Mutants of a minibinder against a methyltransferase cognate corrinoid protein

The target was a bacterial corrinoid protein of the Methanosarcina methyltransferase-cognate family, possibly a single domain of it. The site comprised a proline-rich loop and neighbouring helical surfaces, largely nonpolar but including a lysine. All structures and binding outcomes here were computed, and none was measured experimentally.

Target sequence: MENTLERIALCVEVGKINAKTPYPPAMKGEDGADELTRKALEEGYSPNDILTKGLIVGMNRIGVKFKENKVFVPQVLMSAKAMSGGMQHLKKYFNDGSVKRKGKLIIGTVKGDLHDIGKNLVCMMVEGNGYEIIDLGVDVPEERFVDAVRENPDAFVGMSALLTTTMVNMETINNAIKAEFPQVKTFIGGAPVSSDFARQIGVDYYTEEPQRLVEILNQLTSN

Starting binder sequence: SEEALEARIEAIREAYGVGMFILAIIEVLEAEEDELSPLERAVLEDLQRKRAPAEEIVDELRRQ

Predicted complex (target, then binder):
Amino acid sequence: MENTLERIALCVEVGKINAKTPYPPAMKGEDGADELTRKALEEGYSPNDILTKGLIVGMNRIGVKFKENKVFVPQVLMSAKAMSGGMQHLKKYFNDGSVKRKGKLIIGTVKGDLHDIGKNLVCMMVEGNGYEIIDLGVDVPEERFVDAVRENPDAFVGMSALLTTTMVNMETINNAIKAEFPQVKTFIGGAPVSSDFARQIGVDYYTEEPQRLVEILNQLTSN
Amino acid sequence: SEEALEARIEAIREAYGVGMFILAIIEVLEAEEDELSPLERAVLEDLQRKRAPAEEIVDELRRQ
């Protein structure tokens, strides 16, 4: 029972979803994030502590390893599945408001761009670190971004592009958002973008990889 | 040498772990195949090419 929250974090970090998960070999047959979260709740652990000191800690650890090139997308995906395995037991506490997410991220791939894989990875890592995701999809025009901000004025906004021909639309979208919501923080990412481009078009942040976005969001939402 | 043997043993353990991981994640993604995101589908497709090598490594190392 001691270190139950740390055991949950370890399961998320290594991708031990449940007792049936055969990886890591040394943990075969042991409870995963699913069973440990359920048991922790039955034993009176705070749902908020389970989330913030167990599940999110594990997800943040794998995100740091990913940033450091020590693990790759498949490992992050398994950690996200383990995270989901534990999170299913916390659903009612989110519904009644006793547990809250850290903040909201509106994210979309900009107009003219249909590449979705990098955006999916960003969503997975940001959501696993305690944020709500409002995913607008791909080929998203400025009007859809602005409407989403109007409905969620406390949200952050992320824009993704994979093509140099579509990244130019980031300026149009950012200008439309800032014209109505000058306080909203905007982020850009994707292979063709850079910190210089972000500065040139007036976007608040450039992130070179998903864990950097998590780091900045954590800074902006902490007191 | 002793150092070479120890390095080989460690490499075998890593190969077993990698093989087990590949098989585990394939099982998870195939169970959800109708609802995979573009990212999940790309990962599954890549890992399916590695299924047979992973099975061979895991099966061989279990016998030892």

The 64-residue helical binder met the site mainly through its second and third helices. All mutations were in the binder, and each mutant was compared with the current lead, initially the starting design.

1. Tyrosine 16 was changed to tryptophan and leucine 47 to isoleucine. Tyr16 had rested on target Pro25, and Leu47 had grazed target Pro74. Checked in silico, the pair looked like a large downgrade. Both new residues kept those contacts, but binder Ile25 lost target Leu77, and binder Leu39 lost target Val73 and Ile117. Packing may have shifted at a distance, though neither mutation could be singled out.

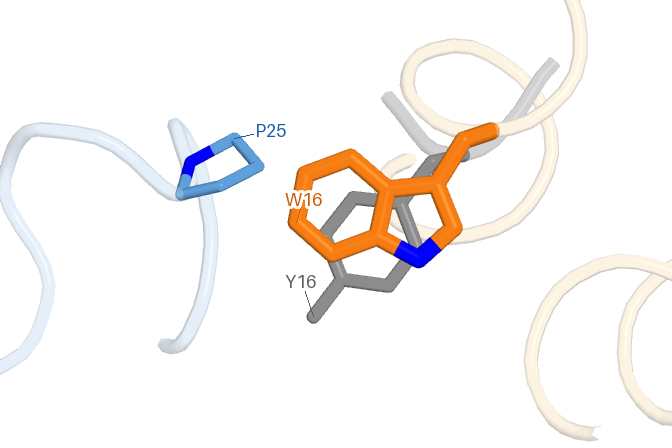
Tyrosine 16 to tryptophan beside target Pro25, with the old side chain gray, the new one orange and target residues blue. Throughout, dashed lines are the polar contacts of just the one model drawn; some don't hold up in repeat predictions, and the text doesn't count them.

2. Leucine 39 was changed to tyrosine. The leucine had packed against target Val73, Ile117, Asn120, Leu121 and Met124, with a backbone hydrogen bond to Asn120. Against the target, this mutant showed a large loss in predicted affinity. Tyr39 lost Val73, Leu121 and the hydrogen bond, and contacts elsewhere rearranged. The rigid ring probably fitted this patch less well than an aliphatic chain.

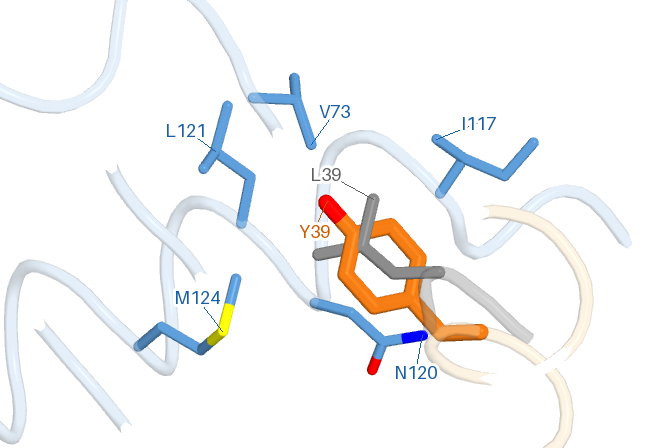
Leucine 39 to tyrosine, with target Val73, Ile117, Asn120, Leu121 and Met124.

3. Methionine 20 was changed to phenylalanine and alanine 24 to leucine. Both had touched target Pro22, and Met20 also Pro25. Engineered into the current lead, the mutations greatly loosened modelled binding. The mutant could not be placed reliably on the target. Added bulk against the loop was a plausible cause, but either residue might have been responsible.

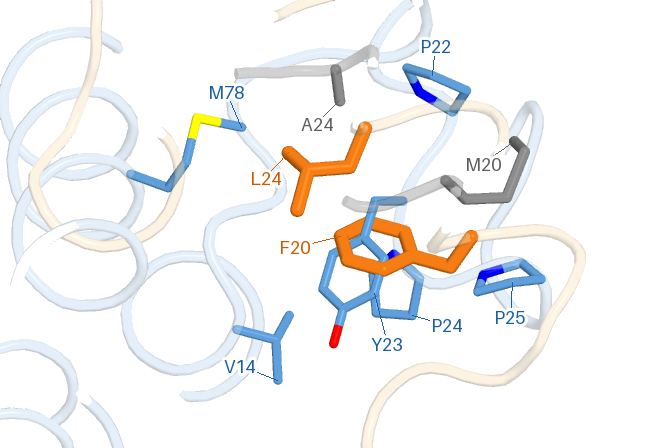
Methionine 20 to phenylalanine and alanine 24 to leucine, overlaid on the earlier design's pose near target Pro22, Tyr23 and Pro25.

4. Phenylalanine 21 was changed to aspartate. The ring had contacted target Tyr23, Pro74, Gln75 and Met78. The prediction was a probable improvement, and the mutant became the current lead. Asp21 touched only Tyr23. However, binder Ala24 gained target Tyr23 and Pro25, and binder Ile25 gained Tyr23, while Tyr16, Met20 and Ile25 each gave up a contact. Removing the ring may have let the second helix settle against the loop.

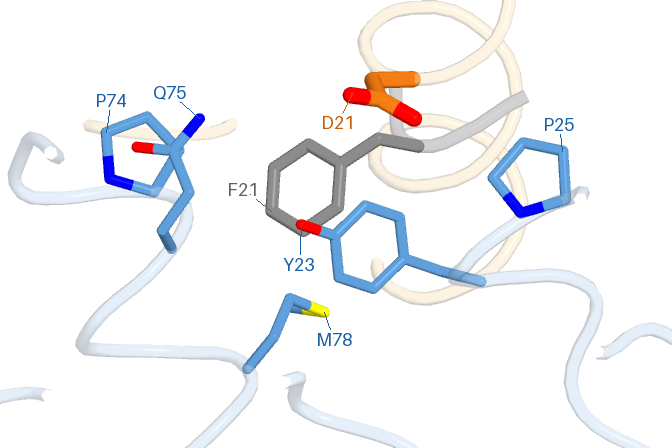
Phenylalanine 21 to aspartate, with target Tyr23, Pro74, Gln75 and Met78.

5. Aspartate 21, which touched target Tyr23, was changed to tyrosine. The mutant was predicted to underperform the current lead. Tyr21 likewise touched only Tyr23, so the contacts did not explain the decline. As with phenylalanine, a large ring seemed less suitable here than a small acidic group.

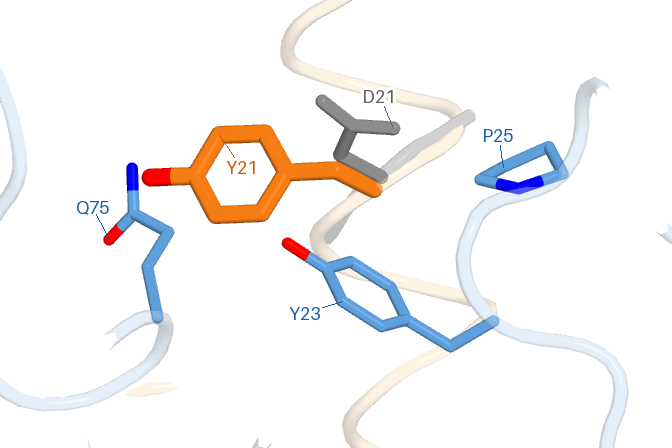
Aspartate 21 to tyrosine, with target Tyr23, Pro25 and Gln75.

6. Proline 38 was changed to valine and valine 43 to phenylalanine. Pro38 had brushed target Asp116 and Ile117, while Val43 had sat against target Pro74 and Leu77. In silico, this looked like a major downgrade. Val38 made no stable contact, Phe43 exchanged both partners for target Val73, and binder Leu39 traded target Leu121 for Ile117. The ring may have been too large for the space valine filled, although it was not tested alone.

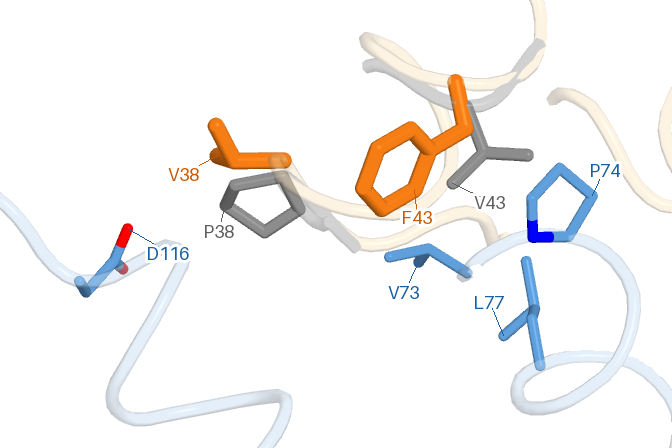
Valine 43 to phenylalanine and proline 38 to valine, with target Val73, Pro74, Leu77 and Asp116.

7. Proline 38 was changed to alanine and leucine 39 to methionine. Pro38 had lain at the edge of the site, and Leu39 against target Asn120, Leu121 and Met124. Predicted affinity was essentially unchanged, and the current lead was retained. Ala38 grazed target Asp116, and Met39 kept Asn120 and Met124. Flexible methionine apparently substituted for leucine better than tyrosine had.

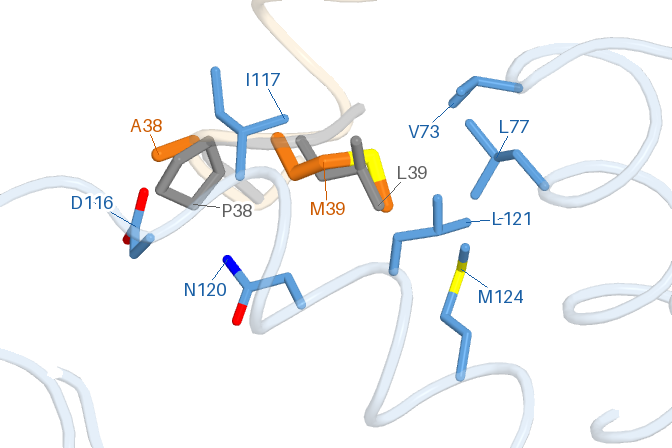
Leucine 39 to methionine and proline 38 to alanine, with target Asp116, Asn120, Leu121 and Met124.

8. Glutamate 27 was changed to aspartate and glutamate 40 to phenylalanine. Glu27 had rested on target Pro22, while Glu40 had touched target Leu77 and formed a salt bridge with target Lys81. The mutations loosened binding in the model. The shorter Asp27 scarcely reached Pro22. Phe40 packed against target Leu77, Lys81 and Met124 but could not pair with the lysine's charge. Either loss might have outweighed the added nonpolar contact.

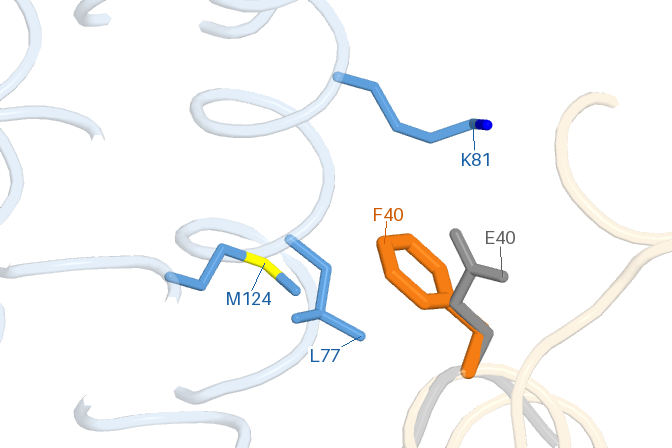
Glutamate 40 to phenylalanine, with target Leu77, Lys81 and Met124.

9. Glutamate 40, the partner of target Leu77 and Lys81, was changed to arginine. The computed result was a probable impairment. Arg40 still touched Leu77 but placed a positive charge near Lys81. Replacing attraction with repulsion was the likely cause, consistent with the decline when phenylalanine removed the same salt bridge.

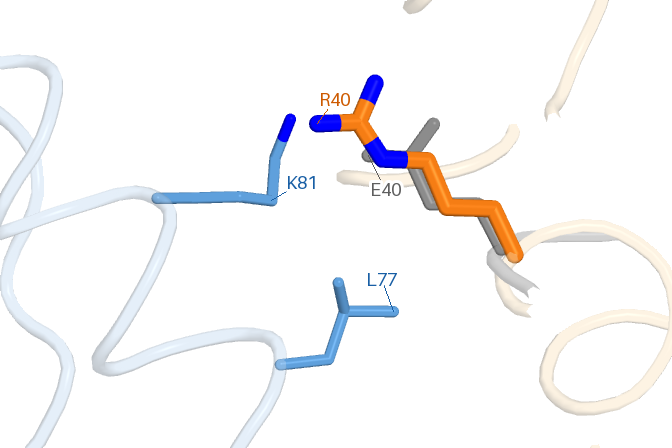
Glutamate 40 to arginine, with target Leu77 and Lys81.

10. Alanine 24, which lay against target Pro22, Tyr23 and Pro25, was changed to serine. The mutant was predicted to roughly match the current lead and was not carried forward. Ser24 kept the same partners, and binder Val28 gained target Thr21. Small size seemed to matter more here than strictly nonpolar character.

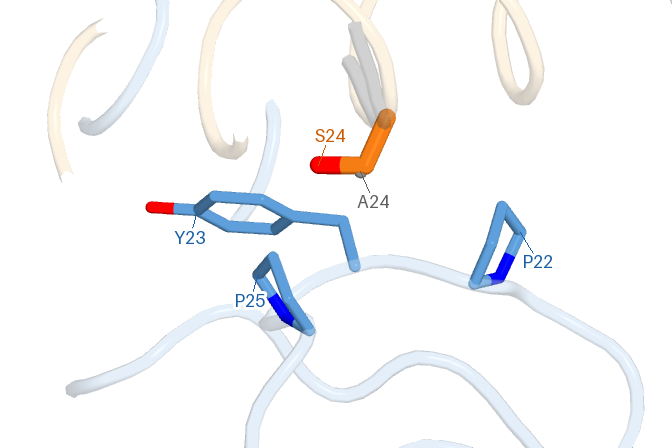
Alanine 24 to serine, with target Pro22, Tyr23 and Pro25.

11. Alanine 24 was changed to proline and serine 37 to aspartate. Ala24 had faced the target loop, whereas Ser37, in a binder loop, had no lasting target contact. Checked computationally, the pair looked like a downgrade. Pro24 kept alanine's partners and Asp37 stayed off the target, while binder Met20 lost target Pro25 and binder Val28 gained target Thr21. Proline, lacking a backbone hydrogen-bond donor, may have disturbed the helix, but an effect of Asp37 was not excluded.

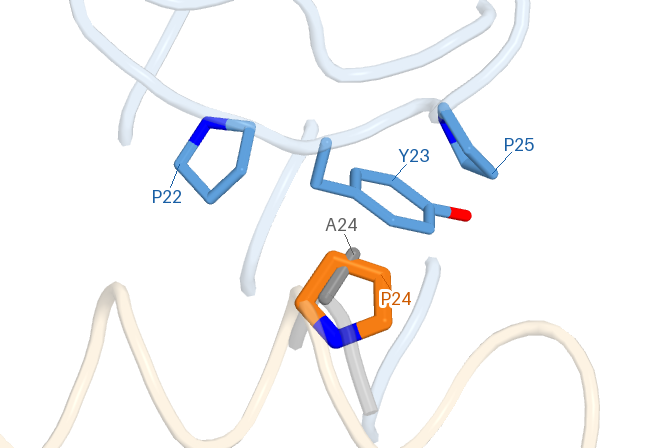
Alanine 24 to proline, with target Pro22, Tyr23 and Pro25.

12. Isoleucine 22 was changed to glutamate and isoleucine 25 to methionine. Ile22 had made no consistent target contact, and Ile25 had packed against target Tyr23, Pro74 and Met78. The mutant showed a gain in predicted affinity and became the current lead. Met25 kept those partners and added target Gln75, which Glu22 also grazed. Binder Val28 gained target Thr21, and binder Leu47 lost target Pro74. Methionine's reach may have filled the space between loop and helix better, and glutamate may have suited an exposed position, but their contributions were not separated.

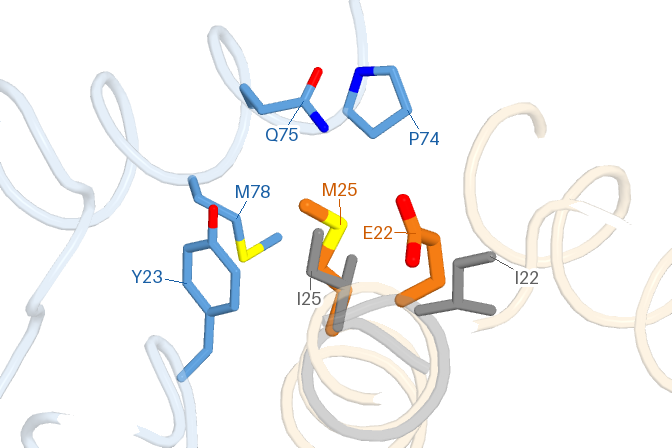
Isoleucine 25 to methionine and isoleucine 22 to glutamate, with target Tyr23, Pro74, Gln75 and Met78.

13. Aspartate 21 was changed to phenylalanine and valine 28 to isoleucine. Asp21 had touched target Tyr23, and Val28 target Thr21, Pro22 and Met78. Together they were predicted to loosen binding substantially. Phe21 regained its original partners, and Ile28 exchanged Thr21 and Pro22 for target Ile17. Binder Ala24 lost target Tyr23 and Pro25, and binder Met25 traded Tyr23 for target Leu77. The helix appeared displaced along the loop, though this mutant alone could not show which mutation was responsible.

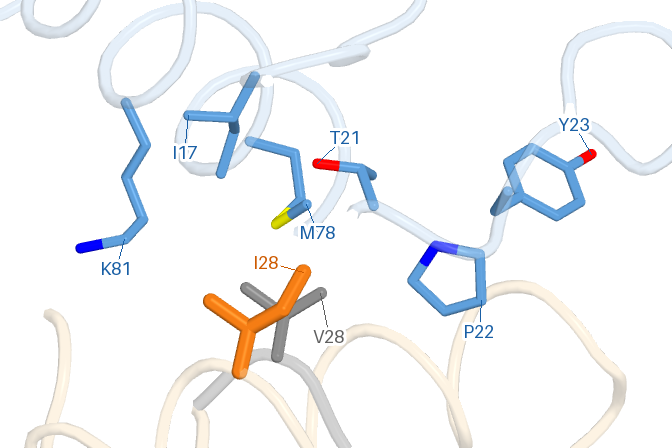
Valine 28 to isoleucine, with target Ile17, Thr21, Pro22 and Met78.

14. Leucine 39 was changed to methionine and glutamate 40 to arginine. Leu39 had contacted target Asn120 and Met124, and Glu40 target Leu77 and Lys81. Modelling indicated a probable impairment. Met39 added target Ile117, while Arg40 again brought like charges together at Lys81. Arginine was the likelier cause, since it had been unfavorable alone and methionine had been tolerated in mutant 7.

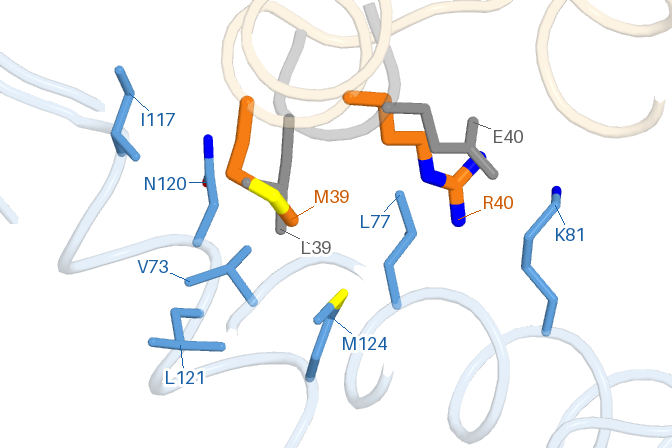
Leucine 39 to methionine and glutamate 40 to arginine, with target Leu77, Lys81, Ile117, Asn120 and Met124.

15. Leucine 29, which packed against target Leu77, Met78 and Lys81, was changed to serine. The mutant underperformed the current lead in the prediction. Ser29 lost Leu77 and made only glancing contact with the other two. A short polar side chain probably could not cover this largely nonpolar surface.

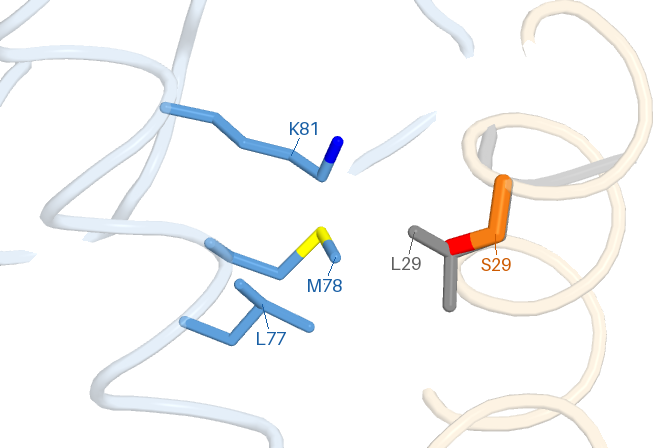
Leucine 29 to serine, with target Leu77, Met78 and Lys81.

16. Aspartate 21, adjoining target Tyr23, was changed to phenylalanine alone. In silico, it looked like a severe downgrade. Phe21 contacted target Tyr23, Pro74, Gln75 and Met78, but binder Ala24 and Met25 lost the same loop contacts as in mutant 13. This mutation was thus sufficient for a large decline without Ile28. The ring seemed to gain its own contacts at its neighbours' expense.

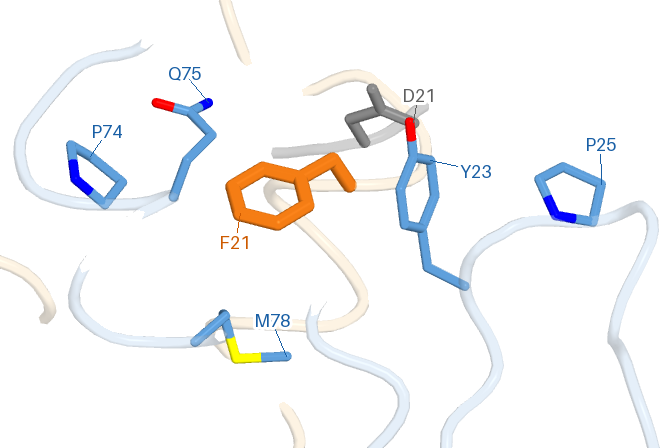
Aspartate 21 to phenylalanine, with target Tyr23, Pro25, Pro74, Gln75 and Met78.

17. Glutamate 22 was changed to asparagine and glutamate 27 to isoleucine. Glu22 had brushed target Gln75, and Glu27 had rested on target Pro22. The mutant showed a large loss in computed affinity. Both contacts persisted, and only binder Met25 lost a partner, Gln75, which hardly explained so large an effect. Removing two negative charges or weakening the helix may have contributed.

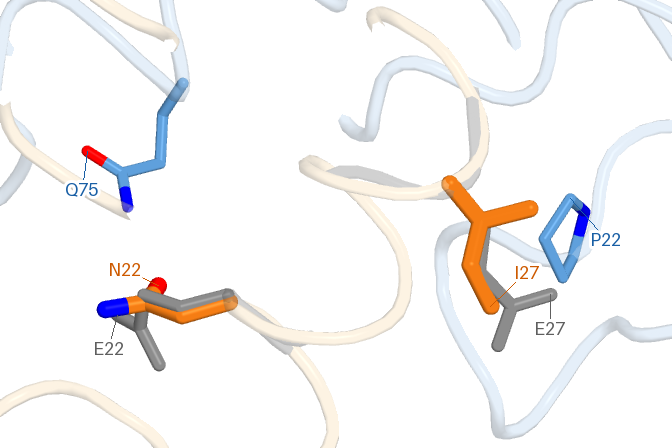
Glutamate 27 to isoleucine and glutamate 22 to asparagine, with target Pro22 and Gln75.

The best design was mutant 12, carrying phenylalanine 21 to aspartate, isoleucine 22 to glutamate and isoleucine 25 to methionine. It was predicted to bind far better than the starting design, with a confidently modelled interface.

Final binder sequence: SEEALEARIEAIREAYGVGMDELAMIEVLEAEEDELSPLERAVLEDLQRKRAPAEEIVDELRRQ

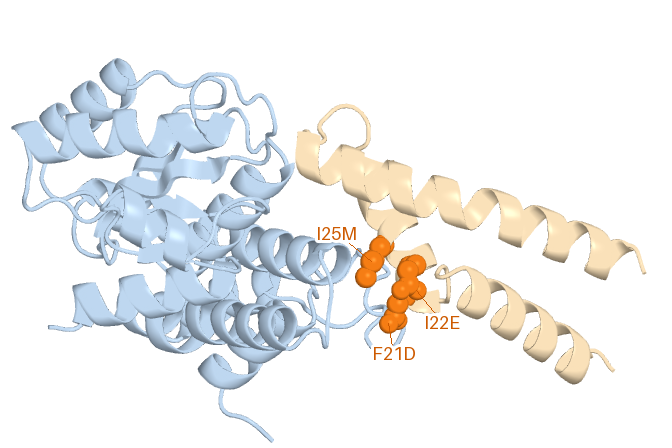
The final complex, with the target pale blue, the binder pale orange and side chains differing from the start as orange spheres.

Against the target's Pro22–Pro25 loop, the predictions favored small binder side chains: aspartate rather than an aromatic ring at 21, and alanine or serine at 24. They favored aliphatic packing nearby, with binder Met25 spanning target Tyr23, Pro74, Gln75 and Met78, Val28 against Thr21, Pro22 and Met78, and Leu29 covering Leu77, Met78 and Lys81. Met25 was favored only in combination with Glu22, and Val28 was never varied alone. On the binder's third helix, the best models had leucine or methionine at 39 against target Asn120 and Met124, and valine at 43 against Pro74 and Leu77. Target Lys81 called for acidic partners, supplied by binder Glu40 and the unvaried Glu32.

The predictions disfavored aromatic rings at binder positions 21 and 39, serine at 29 and a positive charge at 40. On the weaker evidence of paired mutations, they also argued against added bulk at 16, 20, 24 or 43, proline at 24, and replacing Glu27.